# Substitutions in a minibinder against ALG13

The target was UDP-N-acetylglucosamine transferase subunit ALG13, from Coccoidea.

Target sequence: MSFEKVFVTVGTTQFDKLVSTILNGETLKVLKQKQCRQLAIQIGRGEFEPKIDDDQISLTFFRLKDSIENDIEDADLVISHAGAGTCLDVLEKKKPLITVINDDLMHNHQTELADKLSEDRYCVSCTCSTLADAIQTINPAKLNPFTNNNDQKCASLIEKFIFYEKVS

Starting minibinder: GNDLDEFIFFYQLKRSLKRLIRKVERQSSKDKKKWGKTIIEILRKFKSNIPEVLSKYLSPKALKELFEFVDRMEKRYLQ

This is the structural model for those sequences.
């Protein structure tokens, strides 16, 4: 199992602990064992600017973009904060997903979705302390395919709201 | 439905509305005041239909969050 291109994102949030954890020696070792060659990191509003001295892995980072769709599309593995929108964007593109829960925070709405997605085996959920193990053990073939796409239904409902008067 | 299906539908509905708004912006490329008015009208019509149509798909909490989301979008085009 190899993940040549890995995309790490914290969305528009600040999660410097994830950014620093992906770059620690243990995690980099596992990434190299998975044949990672390109590591792209969206640091959002974080202050920790990633830097590595490594000849095998090419590191890039950015803070914010209008869209990360291409970064997700190009990736072989996505590692994300537990943001609901990002998780769904990744799963809809059929990419293996590891979600990282910020265990410094008590209960938030976005961790609830990540937990449910992991319970249903759409992705792997972990913390920063278990991230290296999650990368080492994730098996995309054992994940359930994500098929819950309501784009057609939602577009039809919105069209009905906007272009048709209420009948009553 | 279960909580996961509701949350997925809620996200996808917001995304579909954003896509429509972007499509209107692209089609009216040179007249910002005209497409701004059109977008405001679309958002207001969407808001007025939230309680009647979406209550069978979304919980009261999700309906409130959706209304607030659409309200924030509208305010961007009023400025």
């Amino acid at each position: 199992m190899s993940f040549e291109k890995v995309f790490v994102t914290v969305g528009t949030t600040q999660f410097d602990k994830l950014v620093s954890t992906i770059l620690n020696g243990e995690t980099l070792k596992v990434l190299k064992q998975k044949q990672c060659r390109q590591l792209a990191i969206q640091i959002g509003r974080g202050e920790f600017e990633p830097k590595i001295d490594d000849d095998q892995i090419s590191l890039t980072f950015f803070r914010l973009k209008d869209s990360i769709e291409n970064d997700i599309e190009d990736a072989d593995l996505v590692i994300s904060h537990a943001g609901a929108g990002t998780c769904l964007d990744v799963l809809e593109k059929k990419k293996p997903l590891i979600t990282v829960i910020n265990d410094d925070l008590m209960h938030n709405h976005q961790t609830e979705l990540a937990d449910k997605l992991s319970e249903d085996r759409y992705c792997v959920s972990c913390t920063c302390s278990t991230l290296a193990d999650a990368i080492q053990t994730i098996n995309p073939a054992k994940l359930n395919p994500f098929t819950n796409n309501n784009d057609q239904k939602c577009a039809s409902l919105i069209e009905k709201f906007i272009f048709y008067e209420k009948v009553s | 439905g279960n909580d996961l299906d509701e949350f997925i539908f809620f996200y996808q509905l917001k995304r579909s509305l954003k896509r429509l708004i972007r499509k209107v912006e692209r089609q009216s490329s040179k007249d910002k005041k005209k497409w701004g008015k059109t977008i405001i009208e679309i958002l207001r019509k969407f808001k007025s239909n939230i309680p009647e149509v979406l209550s069978k798909y979304l919980s009261p909490k999700a309906l409130k969050e959706l209304f607030e989301f659409v309200d924030r979008m509208e305010k961007r085009y009023l400025q």

All structures and binding outcomes described here were predicted by computation, and none was measured.

## Q12T

The Q12T mutant ranked better than the starting design and became the running best. On the binder's first helix, Q12 had hydrogen-bonded to target E92 and N150 and to the backbone of N148 and N150. The shorter threonine hydrogen-bonded to N148 and packed against N150, D151 and C154. Although polar contacts were lost here and elsewhere, the compact side chain may have fitted this spot more closely.

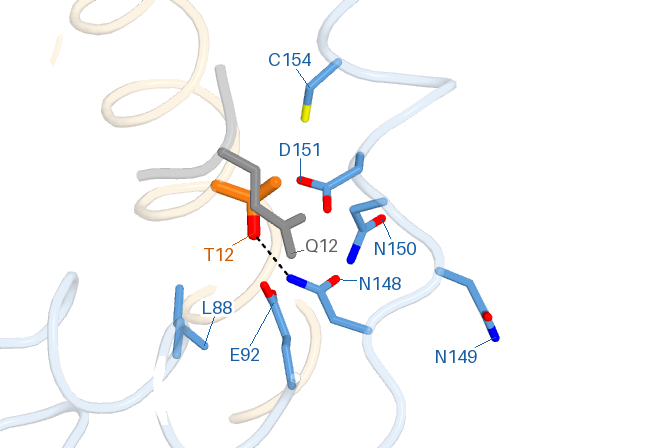
Q12T near target E92, N148, N150, D151 and C154, with the old side chain in gray, the new one in orange and target residues in blue. Throughout, dashed lines are the polar contacts of just the one model drawn; the text goes by what most predictions agree on, which may be fewer bonds.

## D3W/L17Y/E52D

D3W/L17Y/E52D was strongly disfavored by the calculation. Locally, each substitution added contact: W3, in a loop, lay against target E112, L113 and K116, Y17 packed against I158, and D52 formed a salt bridge with K166. However, binder L4 lost target D120, and binder F7 lost E112 and K116. The bulky tryptophan may have displaced its neighbors, though it was not tested alone.

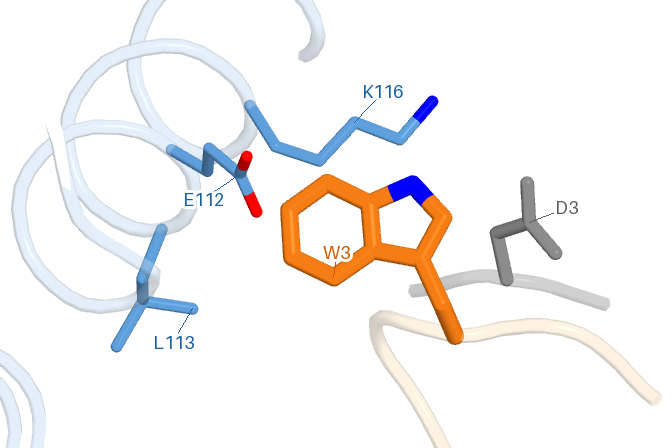
D3W beside target E112, L113 and K116.

## R15K/L17I/K61E

Predicted affinity was far lower for R15K/L17I/K61E. Binder R15, on the first helix, had formed salt bridges with target D89, E92 and D151, and lysine no longer reached D151. Arginine's broad charged tip plausibly spans this acidic cluster better. On the third helix, K61E removed a hydrogen bond to target H109, which may also have mattered, while I17 only grazed target I158, as leucine had.

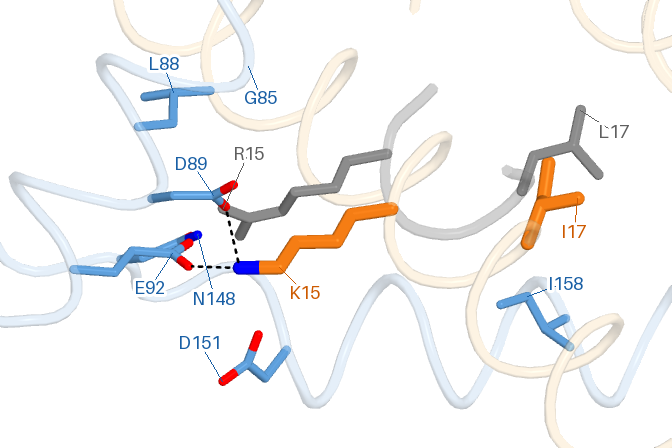
R15K and L17I with target D89, E92, D151 and I158.

## L4H/F9L/Y11W

The L4H/F9L/Y11W mutant ranked worse than the running best. Along the first helix, H4 kept target Y122 but lost K116 and D120. Binder F9 had covered target N150, K153, C154 and L157, whereas the smaller leucine reached only N150. W11 packed against target A84 and L113 as tyrosine had, so reduced packing at positions 4 and 9 seemed the likelier cost.

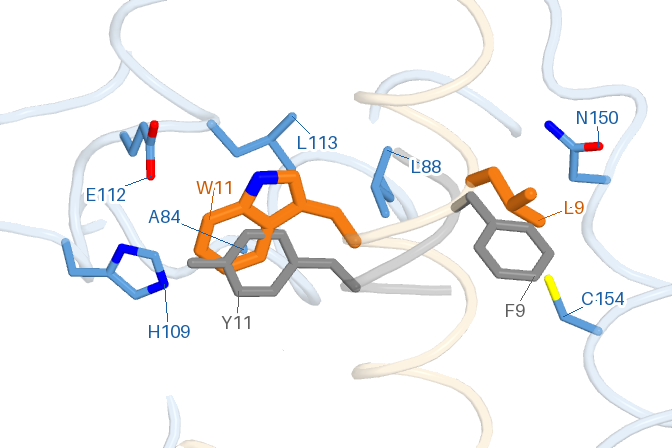
Y11W and F9L near target A84, L113, N150 and C154.

## L20F

L20F left predicted affinity about unchanged and was not kept. Leucine, on the first helix, had only brushed target I158 and I162, while phenylalanine packed against both and reached F163. An aromatic ring suits such a hydrophobic patch, but the added contact brought no clear benefit.

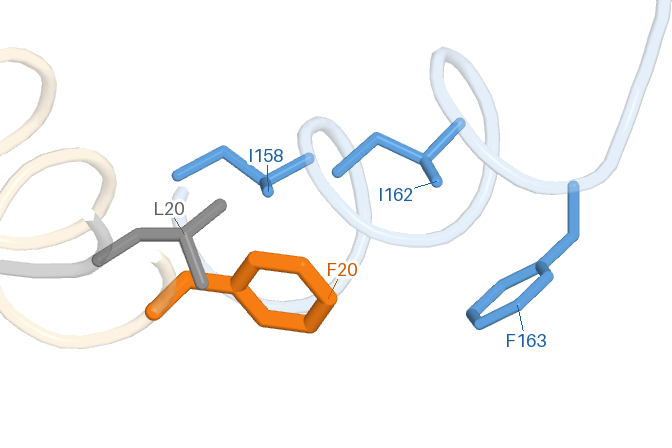
L20F beside target I158, I162 and F163.

## I8L/I50S

The calculation favored I8L/I50S, which became the running best. L8 packed against target F146 just as isoleucine had. On the second helix, I50 had made no stable target contact, but serine settled against F161, and neighboring binder N49 regained a hydrogen bond to that residue's backbone. Binder L17 also gained packing against target I158. A smaller residue at 50 may have let the helix sit closer, but neither substitution was tested separately.

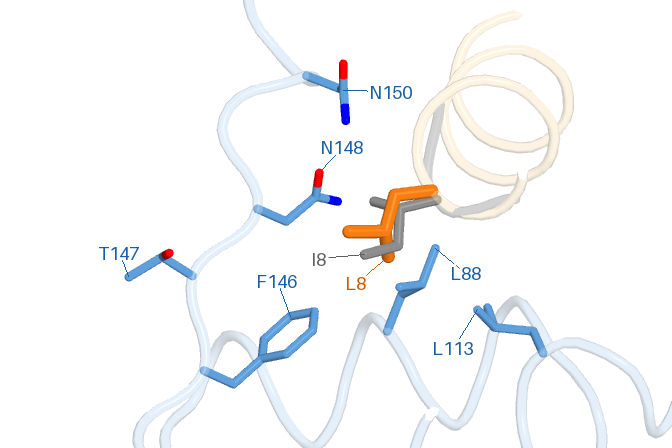
I8L near target L88, L113, F146 and N148.

## A62L

With A62L, the ranking stayed about level, and the running best stood. Neither alanine nor leucine at this third-helix position made a lasting contact with the target, so the extra hydrophobic bulk had no apparent partner there.

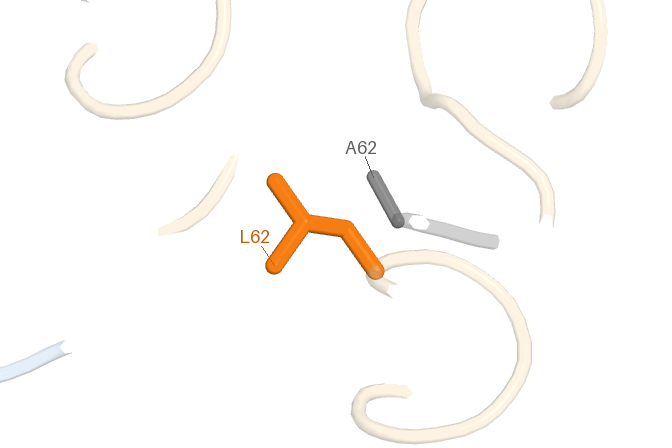
A62L, with no target residue close enough to be drawn.

## F7D/L8N

By the model, F7D/L8N was far less likely to bind. Binder F7 had packed against target K116, and L8 against F146. Their polar replacements found other partners, D7 hydrogen-bonding to target H109 and N8 to N148 and N150. Meanwhile, binder Y11 lost target L113, and binder R15 lost L88. The new hydrogen bonds probably could not repay the loss of nonpolar packing, since polar groups must shed water to enter an interface.

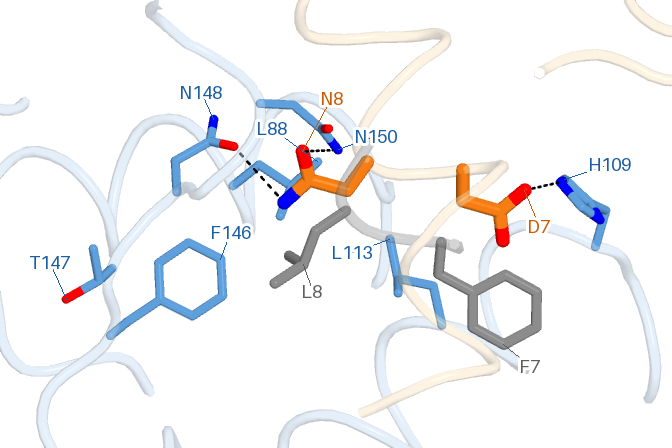
L8N and F7D near target H109, F146, N148 and N150.

## L4A/R15L/F46V

L4A/R15L/F46V had lower predicted affinity than the running best. L15 rested against target E92 but could not replace arginine's salt bridges to D89, E92 and D151. On the second helix, V46 kept target F161 and lost I158. A4 shifted from target K116 to E112 and L113, and binder F7, L8 and Y11 also changed or lost partners, suggesting that the first helix had moved. The lost charge pairing was a plausible cause, though not an isolated one.

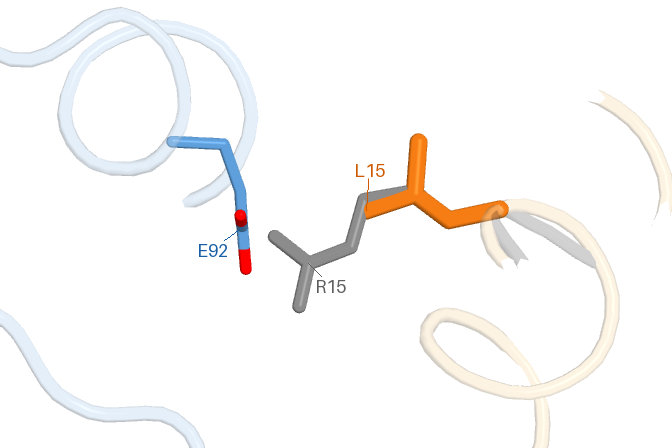
R15L beside target E92, with the old binder laid onto the new pose.

## F7L/L20F/I42S

F7L/L20F/I42S ranked better and took over as the running best. L7 packed against target E112, L113 and K116, where phenylalanine had reached only K116, and binder Y11 gained packing and a hydrogen bond with E112. F20 again covered target I158, I162 and F163, while S42, on the second helix, kept isoleucine's contact with I162. L20F alone had made little difference in an earlier design, which hinted that the gain involved the other substitutions or the combination.

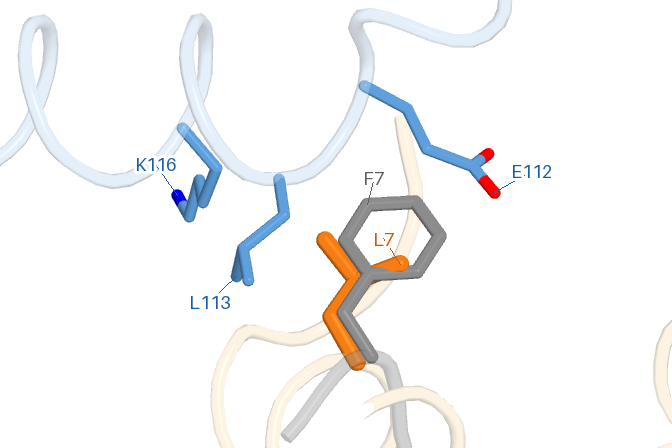
F7L beside target E112, L113 and K116.

## S48Q

The calculation was essentially indifferent to S48Q, and it was not carried forward. Binder S48, on the second helix, had hydrogen-bonded through its backbone to target K166, which Q48 only skimmed. Elsewhere, binder Y11 gained a hydrogen bond to the backbone of target H109. The changes may have offset each other, or both may have been minor.

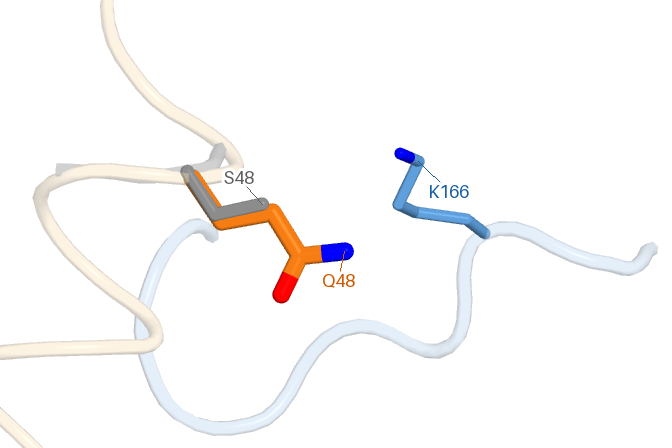
S48Q beside target K166.

## L7Q

L7Q was disfavored relative to the running best. Glutamine still packed against target E112 and L113 and added a hydrogen bond to the L113 backbone, but it lost K116. Binder Y11 also lost target E112, and binder L4 lost Y122. This single substitution suggested that position 7 was better served by a hydrophobic side chain, in line with the earlier F7D/L8N result.

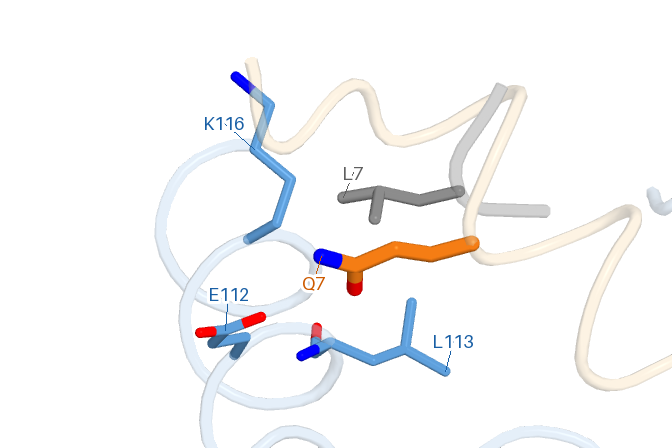
L7Q beside target E112, L113 and K116.

## Y11F/L17N/L54A

The Y11F/L17N/L54A mutant ranked far worse, and the model could not place it on the target with confidence. Previously, binder Y11 had hydrogen-bonded to target E112, L17 had packed against I158, and L54 against F161. The substitutions removed a hydroxyl, made a hydrophobic position polar and shortened another. Lost packing, or a less stable binder fold, could have been responsible, but the new contacts could not be read reliably.

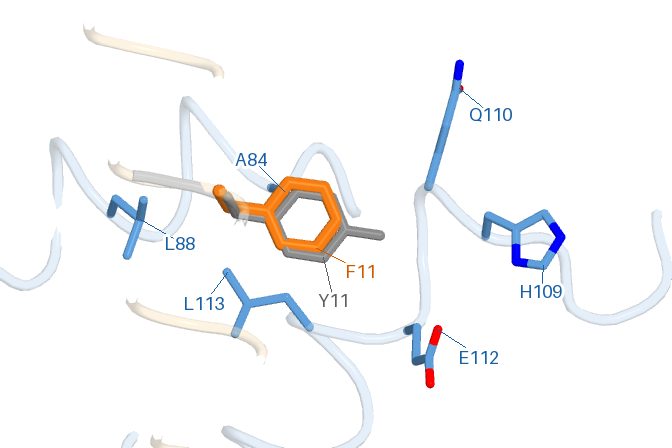
Y11F near target A84, E112 and L113.

## N2P/Y11F

N2P/Y11F was about as likely to bind as the running best, by the model, and was not adopted. In the binder's opening loop, proline stayed at the fringe of target E112 and K116, like asparagine. F11 lost contact with E112, including the hydrogen bond, but kept target A84 and L113 and added H109 and Q110. Ring packing appeared sufficient here.

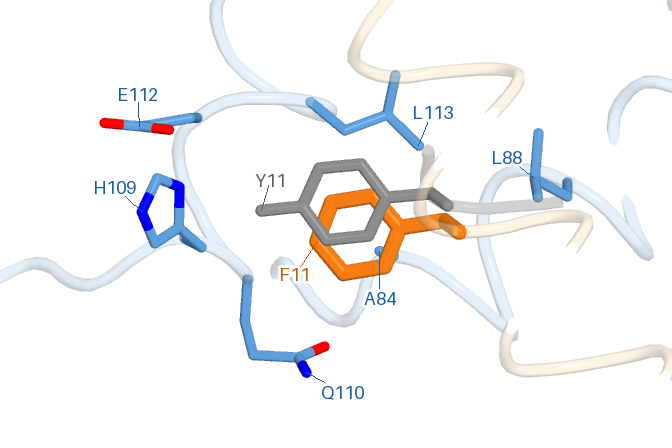
Y11F near target A84, H109, Q110, E112 and L113.

## E65D

E65D made no appreciable difference to the ranking, so the running best remained. Binder E65, on the third helix, had sat near the similarly charged target E112, whereas the shorter aspartate made no persistent target contact. Any relief of repulsion was apparently small, or was balanced by binder F9 losing contact with target K153.

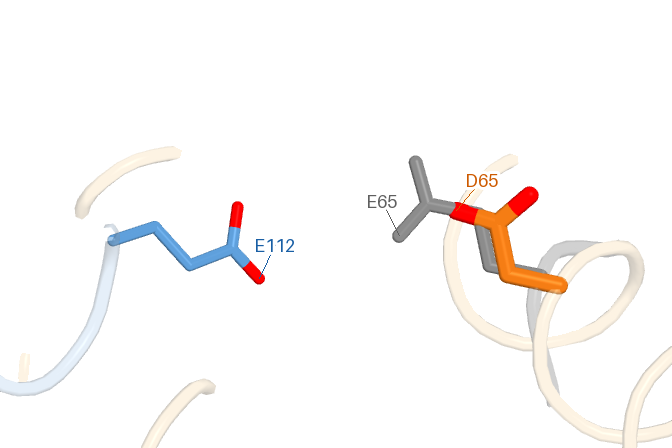
E65D beside target E112.

## Y11F

On its own, Y11F ranked about even with the running best and was not kept. Phenylalanine retained packing against target A84 and L113 while giving up E112. The tyrosine hydroxyl therefore seemed dispensable, which pointed to L17N, L54A or their combination with Y11F as the source of the earlier triple mutant's large drop.

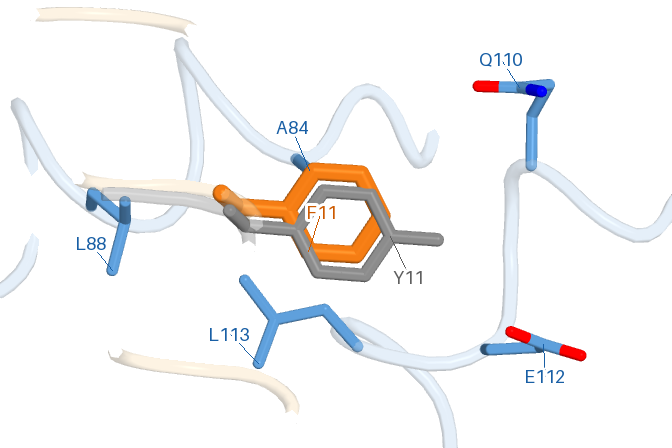
Y11F near target A84, E112 and L113.

## The final design

The best design overall was the F7L/L20F/I42S mutant, which also carried Q12T and I8L/I50S. It ranked far better than the starting design, and its interface was predicted with confidence.

Final sequence: GNDLDELLFFYTLKRSLKRFIRKVERQSSKDKKKWGKTIIESLRKFKSNSPEVLSKYLSPKALKELFEFVDRMEKRYLQ

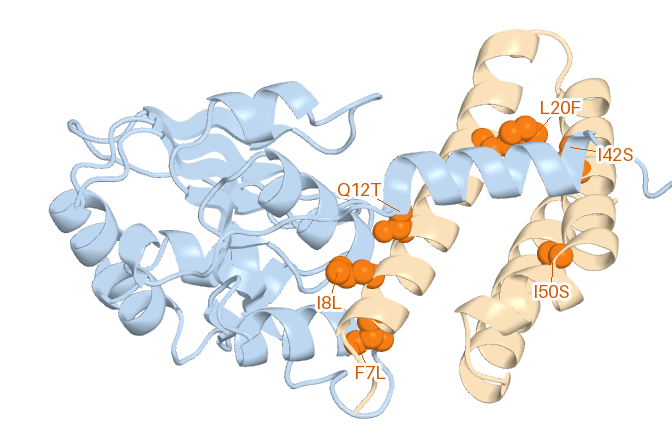
The final complex, with the target in pale blue, the binder in pale orange and side chains that differ from the start as orange spheres.

## What the predictions favor against ALG13

The predictions favor a largely hydrophobic face on the binder's first helix. Leucines at 4, 7 and 8 covered target L113, K116, Y122 and F146, and an aromatic ring at 11, either tyrosine or phenylalanine, met A84 and L113. Binder F9, L13, L17 and F20 followed the target's surface from C154 to F163. On the second helix, binder F46, N49, S50, V53 and L54 gathered around target F161.

Among polar positions, the calculation favors threonine over glutamine at 12, beside target N148 and C154. Arginine at 15, facing target D89, E92 and D151, appears worth keeping, although it was only replaced alongside other substitutions.

The clearest thing to avoid is a polar side chain at 7, even one that adds a hydrogen bond. Combined mutants also argue, less directly, against polar residues at 8 or 17, smaller ones at 4, 9, 46 or 54, and bulk at 3. The substitutions tried at 2, 48, 62 and 65 offered little change in predicted affinity.